# Designing a minibinder against a replication terminator protein

The surface covered on this replication terminator protein consists of an exposed β-strand, a helix beside it and the surrounding loops. Such a strand offers backbone hydrogen bonds, while the helix presents methionines and other nonpolar side chains. The binder is a 79-residue miniprotein with two strands and a long helix.

Target sequence: MALNIDLENFAGGELAEKFEDAMEKVIANMMDPNTPYKNKRKITINLSLEQNEDRSDVAIDCVVKTTLAPVKSATTRMSIGKDLLTGELFAEEYGSAIRGQARMEDYADEKGNYSIEQKKEASQQIIY

Starting binder: NTVYEPVVEVSSGSTSLTLTIEIDAHLEPAGESDDSPAELHRRLVRRIRRALRRAYRRALRLRRPFLIRALAYLAARNN

The predicted pose of the binder on its target:
């Protein structure tokens, strides 16, 4: 960061350093495909000066906070069932293709005479 | 495309001064404006200088010696 204002020199450059660190974290979070694309990220910098009662000292405090988008994709996918019965994996998420779009596969399962009309719900058990 | 929305505020009490900078960052689909880090830097500098100058003038009007010195220190060299 090449700020040429006195804030860059303030506190020996510590403010500028903290800002650069926060920017790196925010940019990395925005580029991380495991975070929500549209969430806003935020950097908050508070630079506080507080005088003591005697006016002999000034306390200077610089706080940099970041608010990043959470990493969330892995947990959503891991609610896979327990398909130890057949050894095949089910997609257990909501809206997995089993429920929300029982379409071509359920009807075009080729063998498909049995369950299709009623076994549509049991197409998940087409263990075959 | 990256978009930054910076906000700079200065608040003060009788013996304290706080400069707050909040920067919201988000991605937009291509075709929207694209803020570069250099553009963000320039906007921050302008907004910080403006906020500090305003607070400094207020401190002069209210005759607050601590705030006048603190704000002058923070605003020095805004050439």
């Amino acid at each position: 960061m090449a700020l040429n204002i006195d804030l860059e020199n303030f506190a020996g450059g510590e403010l500028a350093e903290k800002f650069e660190d926060a920017m790196e974290k925010v940019i990395a979070n925005m580029m991380d495909p495991n975070t929500p694309y549209k969430n806003k990220r935020k950097i908050t910098i508070n630079l506080s000066l507080e005088q003591n009662e005697d006016r002999s000292d000034v306390a200077i405090d610089c706080v940099v906070k970041t608010t990043l988008a959470p990493v969330k994709s892995a947990t959503t996918r891991m609610s896979i069932g327990k398909d130890l019965l057949t050894g095949e994996l089910f997609a257990e998420e909501y809206g997995s293709a089993i429920r929300g779009q029982a379409r071509m596969e359920d009807y075009a399962d080729e063998k498909g005479n049995y369950s299709i009309e009623q076994k549509k719900e049991a197409s998940q058990q087409i263990i075959y | 495309n990256t978009v930054y929305e910076p906000v700079v505020e200065v608040s003060s009490g009788s013996t304290s001064l706080t400069l707050t900078i909040e920067i919201d960052a988000h991605l937009e689909p291509a075709g929207e404006s694209d803020d570069s880090p250099a553009e963000l830097h320039r906007r921050l500098v302008r907004r910080i200088r403006r906020a500090l100058r305003r607070a400094y003038r207020r401190a002069l009007r209210l005759r607050r010696p601590f705030l006048i010195r603190a704000l002058a220190y923070l605003a020095a060299r805004n050439n």

Every structure and binding change here is computed from a model of the variant's interface, and none is measured. Each round mutates the reference, meaning the best design so far.

## The paired strand and the adjacent helix

Round 1 makes L17A, in a loop, and L27V, in the binder's second strand. Versus the reference, here the starting design, this variant is probably the weaker binder. Ala17 keeps leucine's backbone hydrogen bond to target Leu49, but Val27 hardly reaches target Met30 and Tyr37, against which Leu27 rests. That lost reach is a plausible cause, although the mutations are not separated.

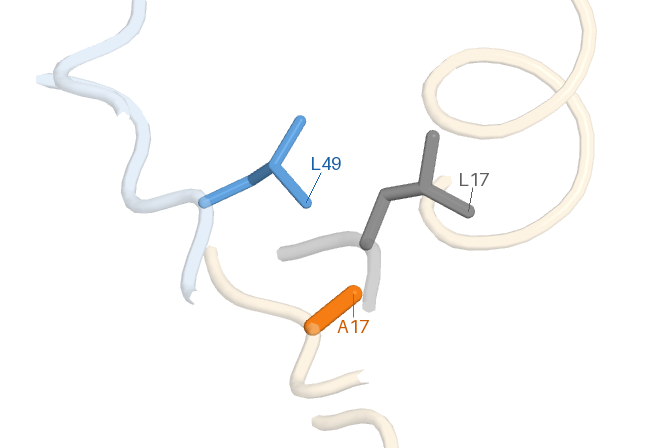
L17A beside target Leu49, with the old side chain gray, the new one orange and target residues blue. Each close-up shows one of several predicted models, with close polar atoms joined by dashes; the text follows the consensus of the predictions, so the two can differ.

Round 2 places F66K in the binder's helix, and the variant ranks below the reference for predicted binding. Phe66 lies against target Leu49, Glu50 and Gln51, whereas lysine only grazes Gln51. A flexible, charged side chain seems a poor substitute for the ring.

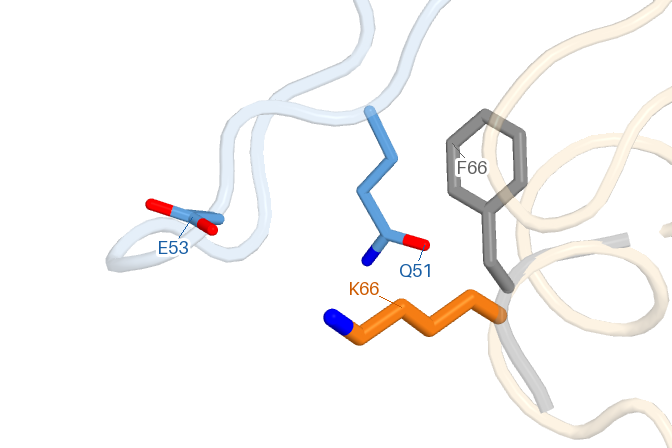
F66K with target Gln51 and Glu53, the old binder laid onto the new pose.

Round 3 introduces E22N and D24L along the second strand, and together they are predicted to improve binding. Both original acids make only marginal contact. Now Asn22 hydrogen-bonds to target Thr44, and Leu24 leans on target Lys42, whose long hydrocarbon stem can accommodate a nonpolar neighbor. Either contact may matter, and the double mutant becomes the reference.

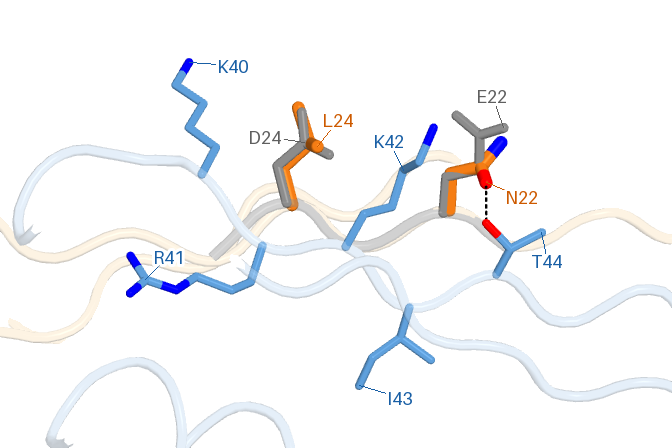
E22N and D24L opposite target Lys40 through Thr44.

Round 4 tries F66P, which is probably a far weaker binder than the reference. Proline touches target Gln51 and Arg55 but gives up phenylalanine's contacts with Leu49, Glu50 and Val58. It also lacks the amide hydrogen needed for helical bonding, so distortion of the helix may compound the lost packing.

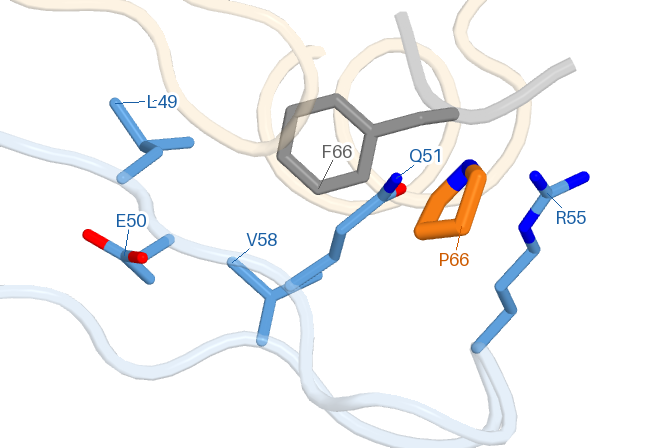
F66P among target Leu49, Glu50, Gln51, Arg55 and Val58.

## The core and its borders

Round 5 pairs I21V in the strand with R63I in the helix, and predicted binding ranks above the reference. Val21 keeps its backbone bond to target Ile45 but loses isoleucine's side-chain packing there. Ile63 meets target Leu47, a fitting nonpolar partner, where arginine has no stable contact. The pose also shifts, bringing binder His41 and Leu44 onto target Met31, so the gain may reflect a broader reseating. Both mutations are carried forward.

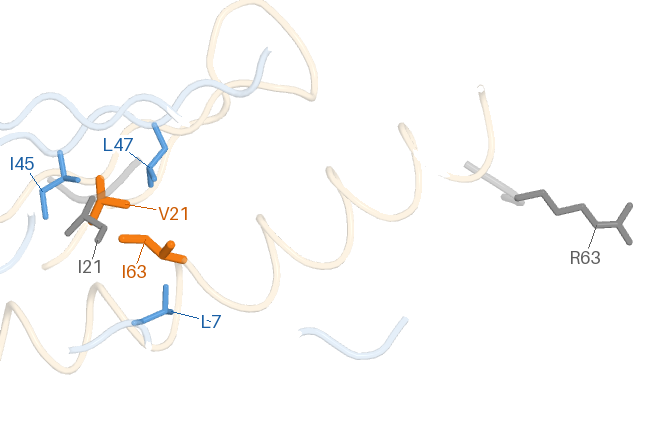
I21V and R63I with target Leu7, Ile45 and Leu47.

Round 6 combines L24D and L60V, which are expected to worsen binding. Restoring aspartate at 24 exchanges contact with target Lys42 for Lys40, without a salt bridge. In the helix, the shorter Val60 retains target Leu7 but no longer reaches Glu8. Either loss of nonpolar coverage could be responsible.

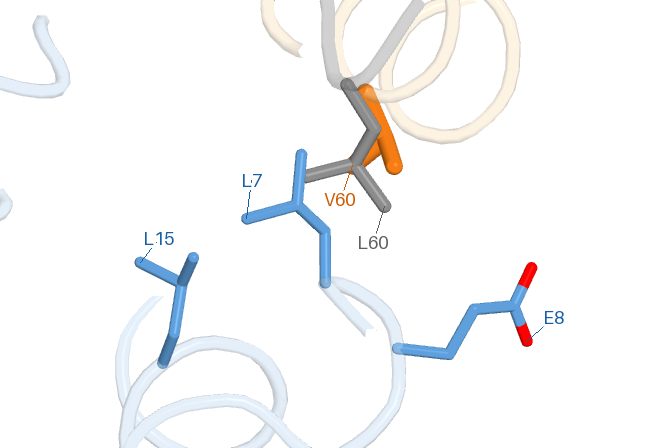
L60V near target Leu7, Glu8 and Leu15.

Round 7 brings L24I and R53Y, and the variant probably binds about as well as the reference. Ile24 touches target Lys40 as well as Lys42. On the helix, Tyr53 replaces arginine's salt bridge to target Glu20 with a hydrogen bond, keeps Met23 and adds Phe19. The exchanges may roughly balance, and the reference stays.

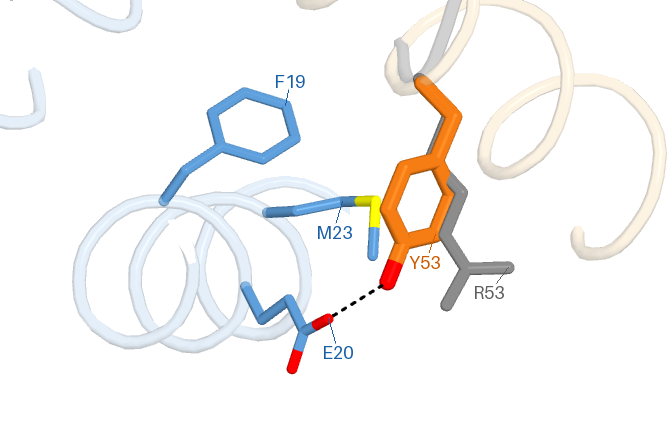
R53Y against target Phe19, Glu20 and Met23.

Round 8 makes T20L and R77W, a pair that ranks lower for predicted binding. On the strand, Thr20 hydrogen-bonds to target Asn46, while leucine merely rests on Thr44. Near the helix tip, Trp77 removes a like-charge encounter with target Arg55 and lies against it, but loses arginine's hydrogen bond to Gln51. The polar bonds may be worth more than the added packing.

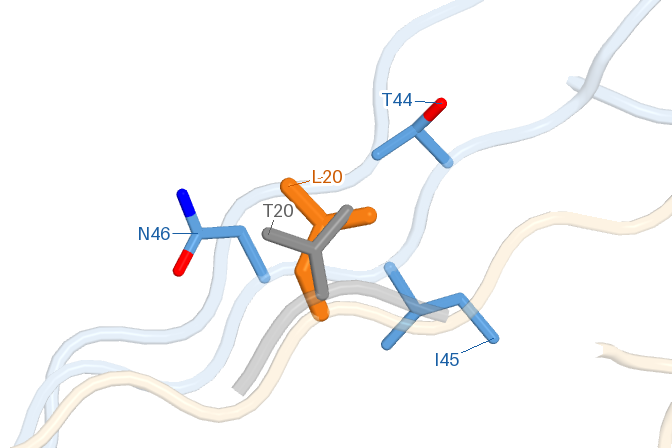
T20L facing target Thr44, Ile45 and Asn46.

Round 9 tests L27Y with F66V, and the model predicts little change in binding. Tyr27 preserves leucine's contacts with target Met30 and Tyr37 and extends to Met31. Val66 loses target Leu49 and finds no steady partner. A gain may offset a loss, or Phe66 may matter less since the pose shifted. Neither mutation is kept.

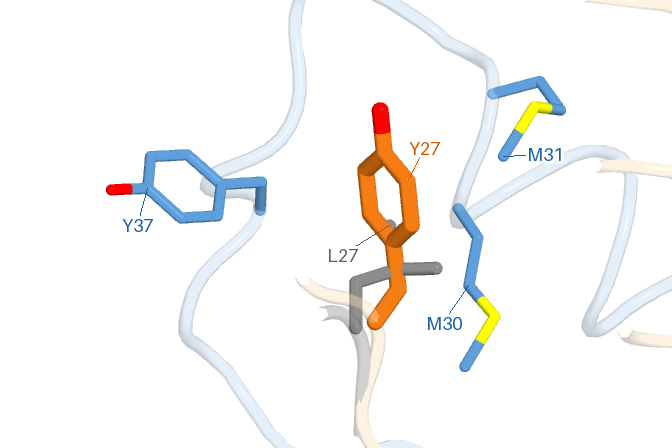
L27Y with target Met30, Met31 and Tyr37.

## The C-terminal half of the binder's helix

Round 10 introduces R64Q and L74H, giving what is probably a weaker binder than the reference. Gln64 keeps arginine's contacts with target Ile5 and Leu7 but loses Leu3, including a hydrogen bond to its backbone. His74 gains a backbone bond to target Gln51 but leaves Leu49. The strand pairing also slips by two residues, so binder Leu17 bonds to target Leu47 instead of Leu49. Either mutation could trigger this slip.

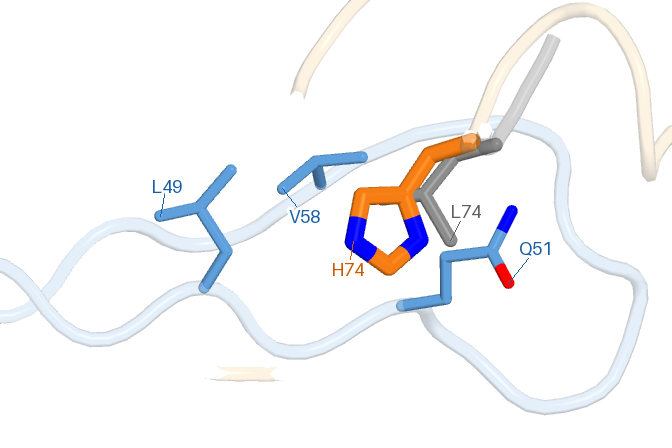
L74H near target Leu49, Gln51 and Val58.

Round 11 makes L74M alone, which ranks about level with the reference for predicted binding and is not adopted. Methionine covers target Leu49, Gln51 and Val58 as leucine does, and a backbone bond to Gln51 appears. This site seems to accept another sizeable nonpolar side chain.

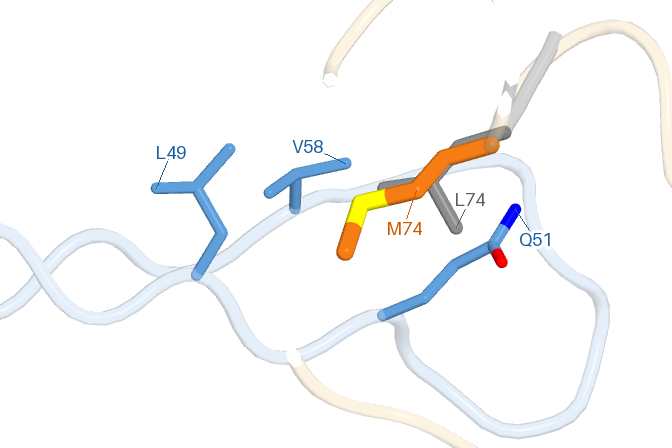
L74M against target Leu49, Gln51 and Val58.

## Side chains facing the target's core

Round 12 puts V21K in the middle of the strand, and binding is predicted to become much worse. The backbone bond to target Ile45 disappears, as do the neighboring bonds to Leu47 and Leu49. The pose changes, leaving Lys21 only brushing target Met30 and Tyr37. The likely reason is that a charge cannot be buried comfortably beside Ile45.

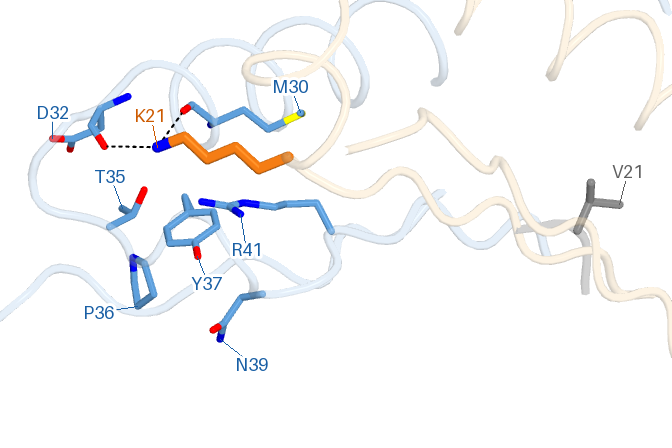
V21K with target Met30, Tyr37 and nearby residues, the old binder laid onto the new pose.

Round 13 combines the helix mutations L52F and N78R, probably yielding an equally good binder. Leu52 touches target Met23 and Val26, and phenylalanine adds Phe19, Ile27 and Ile43. Arg78 keeps asparagine's bond to the backbone of target Arg55 but loses the one to Gln51. The pocket evidently has room for a ring, yet the pair brings no net gain and the reference stands.

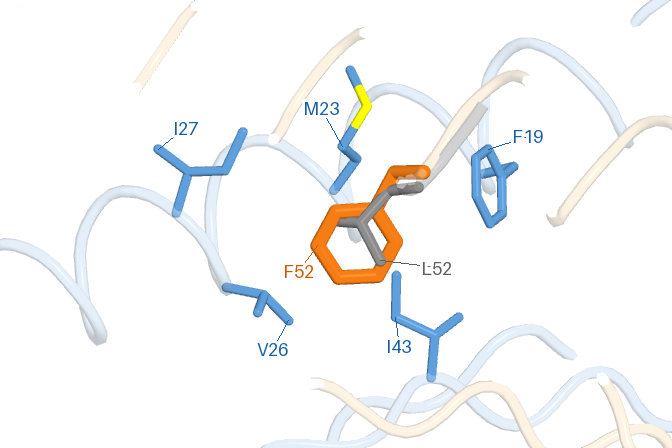
L52F among target Phe19, Met23, Val26, Ile27 and Ile43.

Round 14 makes L27A and L52E, and predicted binding ranks far below the reference. Ala27 is nearly out of reach of target Met30 and Tyr37, echoing Val27. Glu52 retains target Met23 but loses Val26, and brings a carboxylate to a nonpolar pocket. Both changes are plausible liabilities, and their shares cannot be separated.

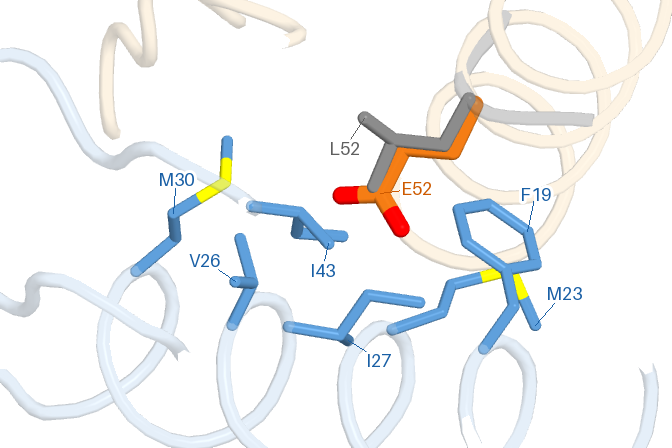
L52E with target Phe19, Met23, Val26, Ile27, Met30 and Ile43.

Round 15 applies V21I and A72R, which are expected to weaken binding. Ile21 regains side-chain packing on target Ile45, and Arg72, on the helix, adds target Leu3 to alanine's contact with Met1. These added contacts do not explain the decline. Valine may suit the shifted pose better, or arginine may be unwelcome among nonpolar neighbors.

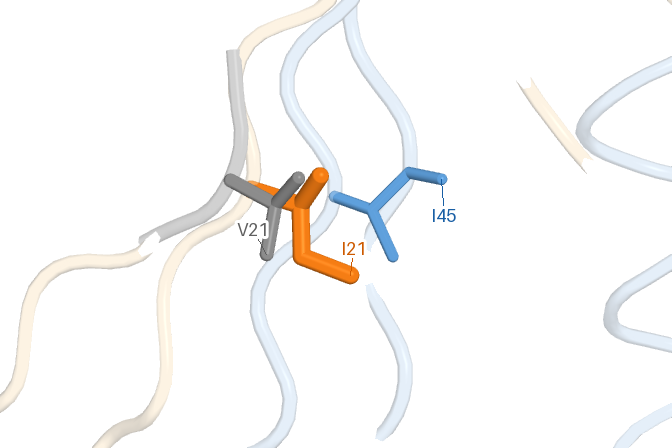
V21I beside target Ile45.

## The rim of the interface

Round 16 pairs L44A with L74F, and the variant is probably about as good a binder as the reference. Ala44 largely withdraws from target Met31. Phe74, like methionine, keeps target Leu49, Gln51 and Val58 and adds the backbone bond to Gln51. Unless the effects cancel, both positions have some latitude. The reference is unchanged.

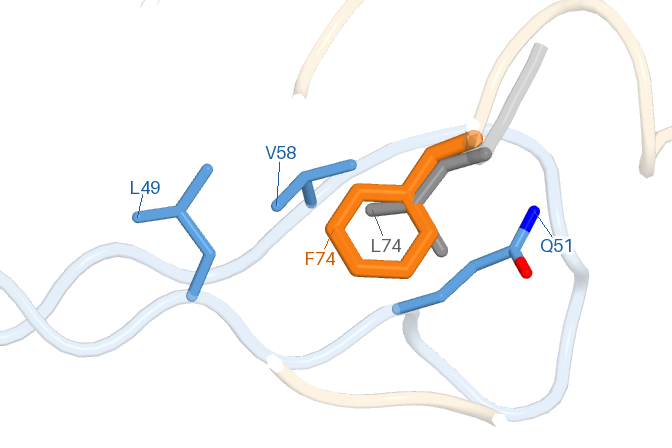
L74F against target Leu49, Gln51 and Val58.

Round 17 makes L17D, which ranks higher for predicted binding and becomes the reference. Aspartate keeps the same backbone bond to target Leu49 as leucine, so local contacts do not explain the gain. Elsewhere, binder Tyr4 meets target Tyr37, binder Glu9 forms a salt bridge with target Lys40, and binder Ile23 settles on target Phe19. The effect may be indirect, perhaps through the loop's conformation.

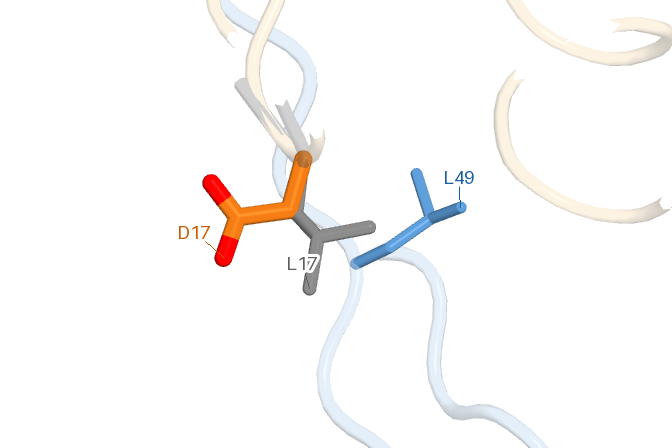
L17D beside target Leu49.

## The whole interface

The best design carries L17D, I21V, E22N, D24L and R63I. Its predicted binding is far better than that of the start, and its interface is modelled with confidence.

Final binder: NTVYEPVVEVSSGSTSDTLTVNILAHLEPAGESDDSPAELHRRLVRRIRRALRRAYRRALRLIRPFLIRALAYLAARNN

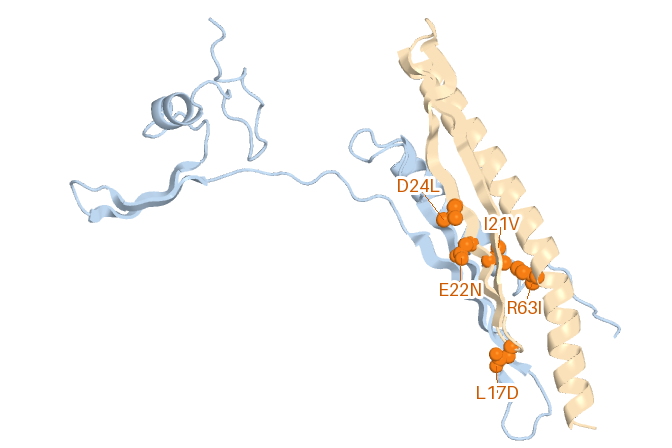
The final complex, with the target pale blue, the binder pale orange and side chains that differ from the start as orange spheres.

The predictions favor a binder that extends the target's sheet, with binder positions 17, 19, 21, 23 and 25 bonding to the backbone of target Leu49, Leu47, Ile45, Ile43 and Arg41. Position 21 suits a compact nonpolar residue, and position 17 does well with aspartate. Designs with Asn22 near target Thr44 and leucine or isoleucine at 24 over target Lys42 fare well. Position 27 appears to need the reach of leucine or tyrosine to cover target Met30 and Tyr37.

Along the binder's helix, the predictions favor nonpolar side chains: leucine or phenylalanine at 52 against target Met23 and Val26, isoleucine at 63 against Leu47, and leucine, methionine or phenylalanine at 74 near Val58. They argue against lysine at 21 and lysine or proline at 66. With less certainty, since these changes come in pairs, they also argue against an acid at 52, shortening 27 or 60, and giving up the hydrogen-bonding side chains at 20, 64 and 77.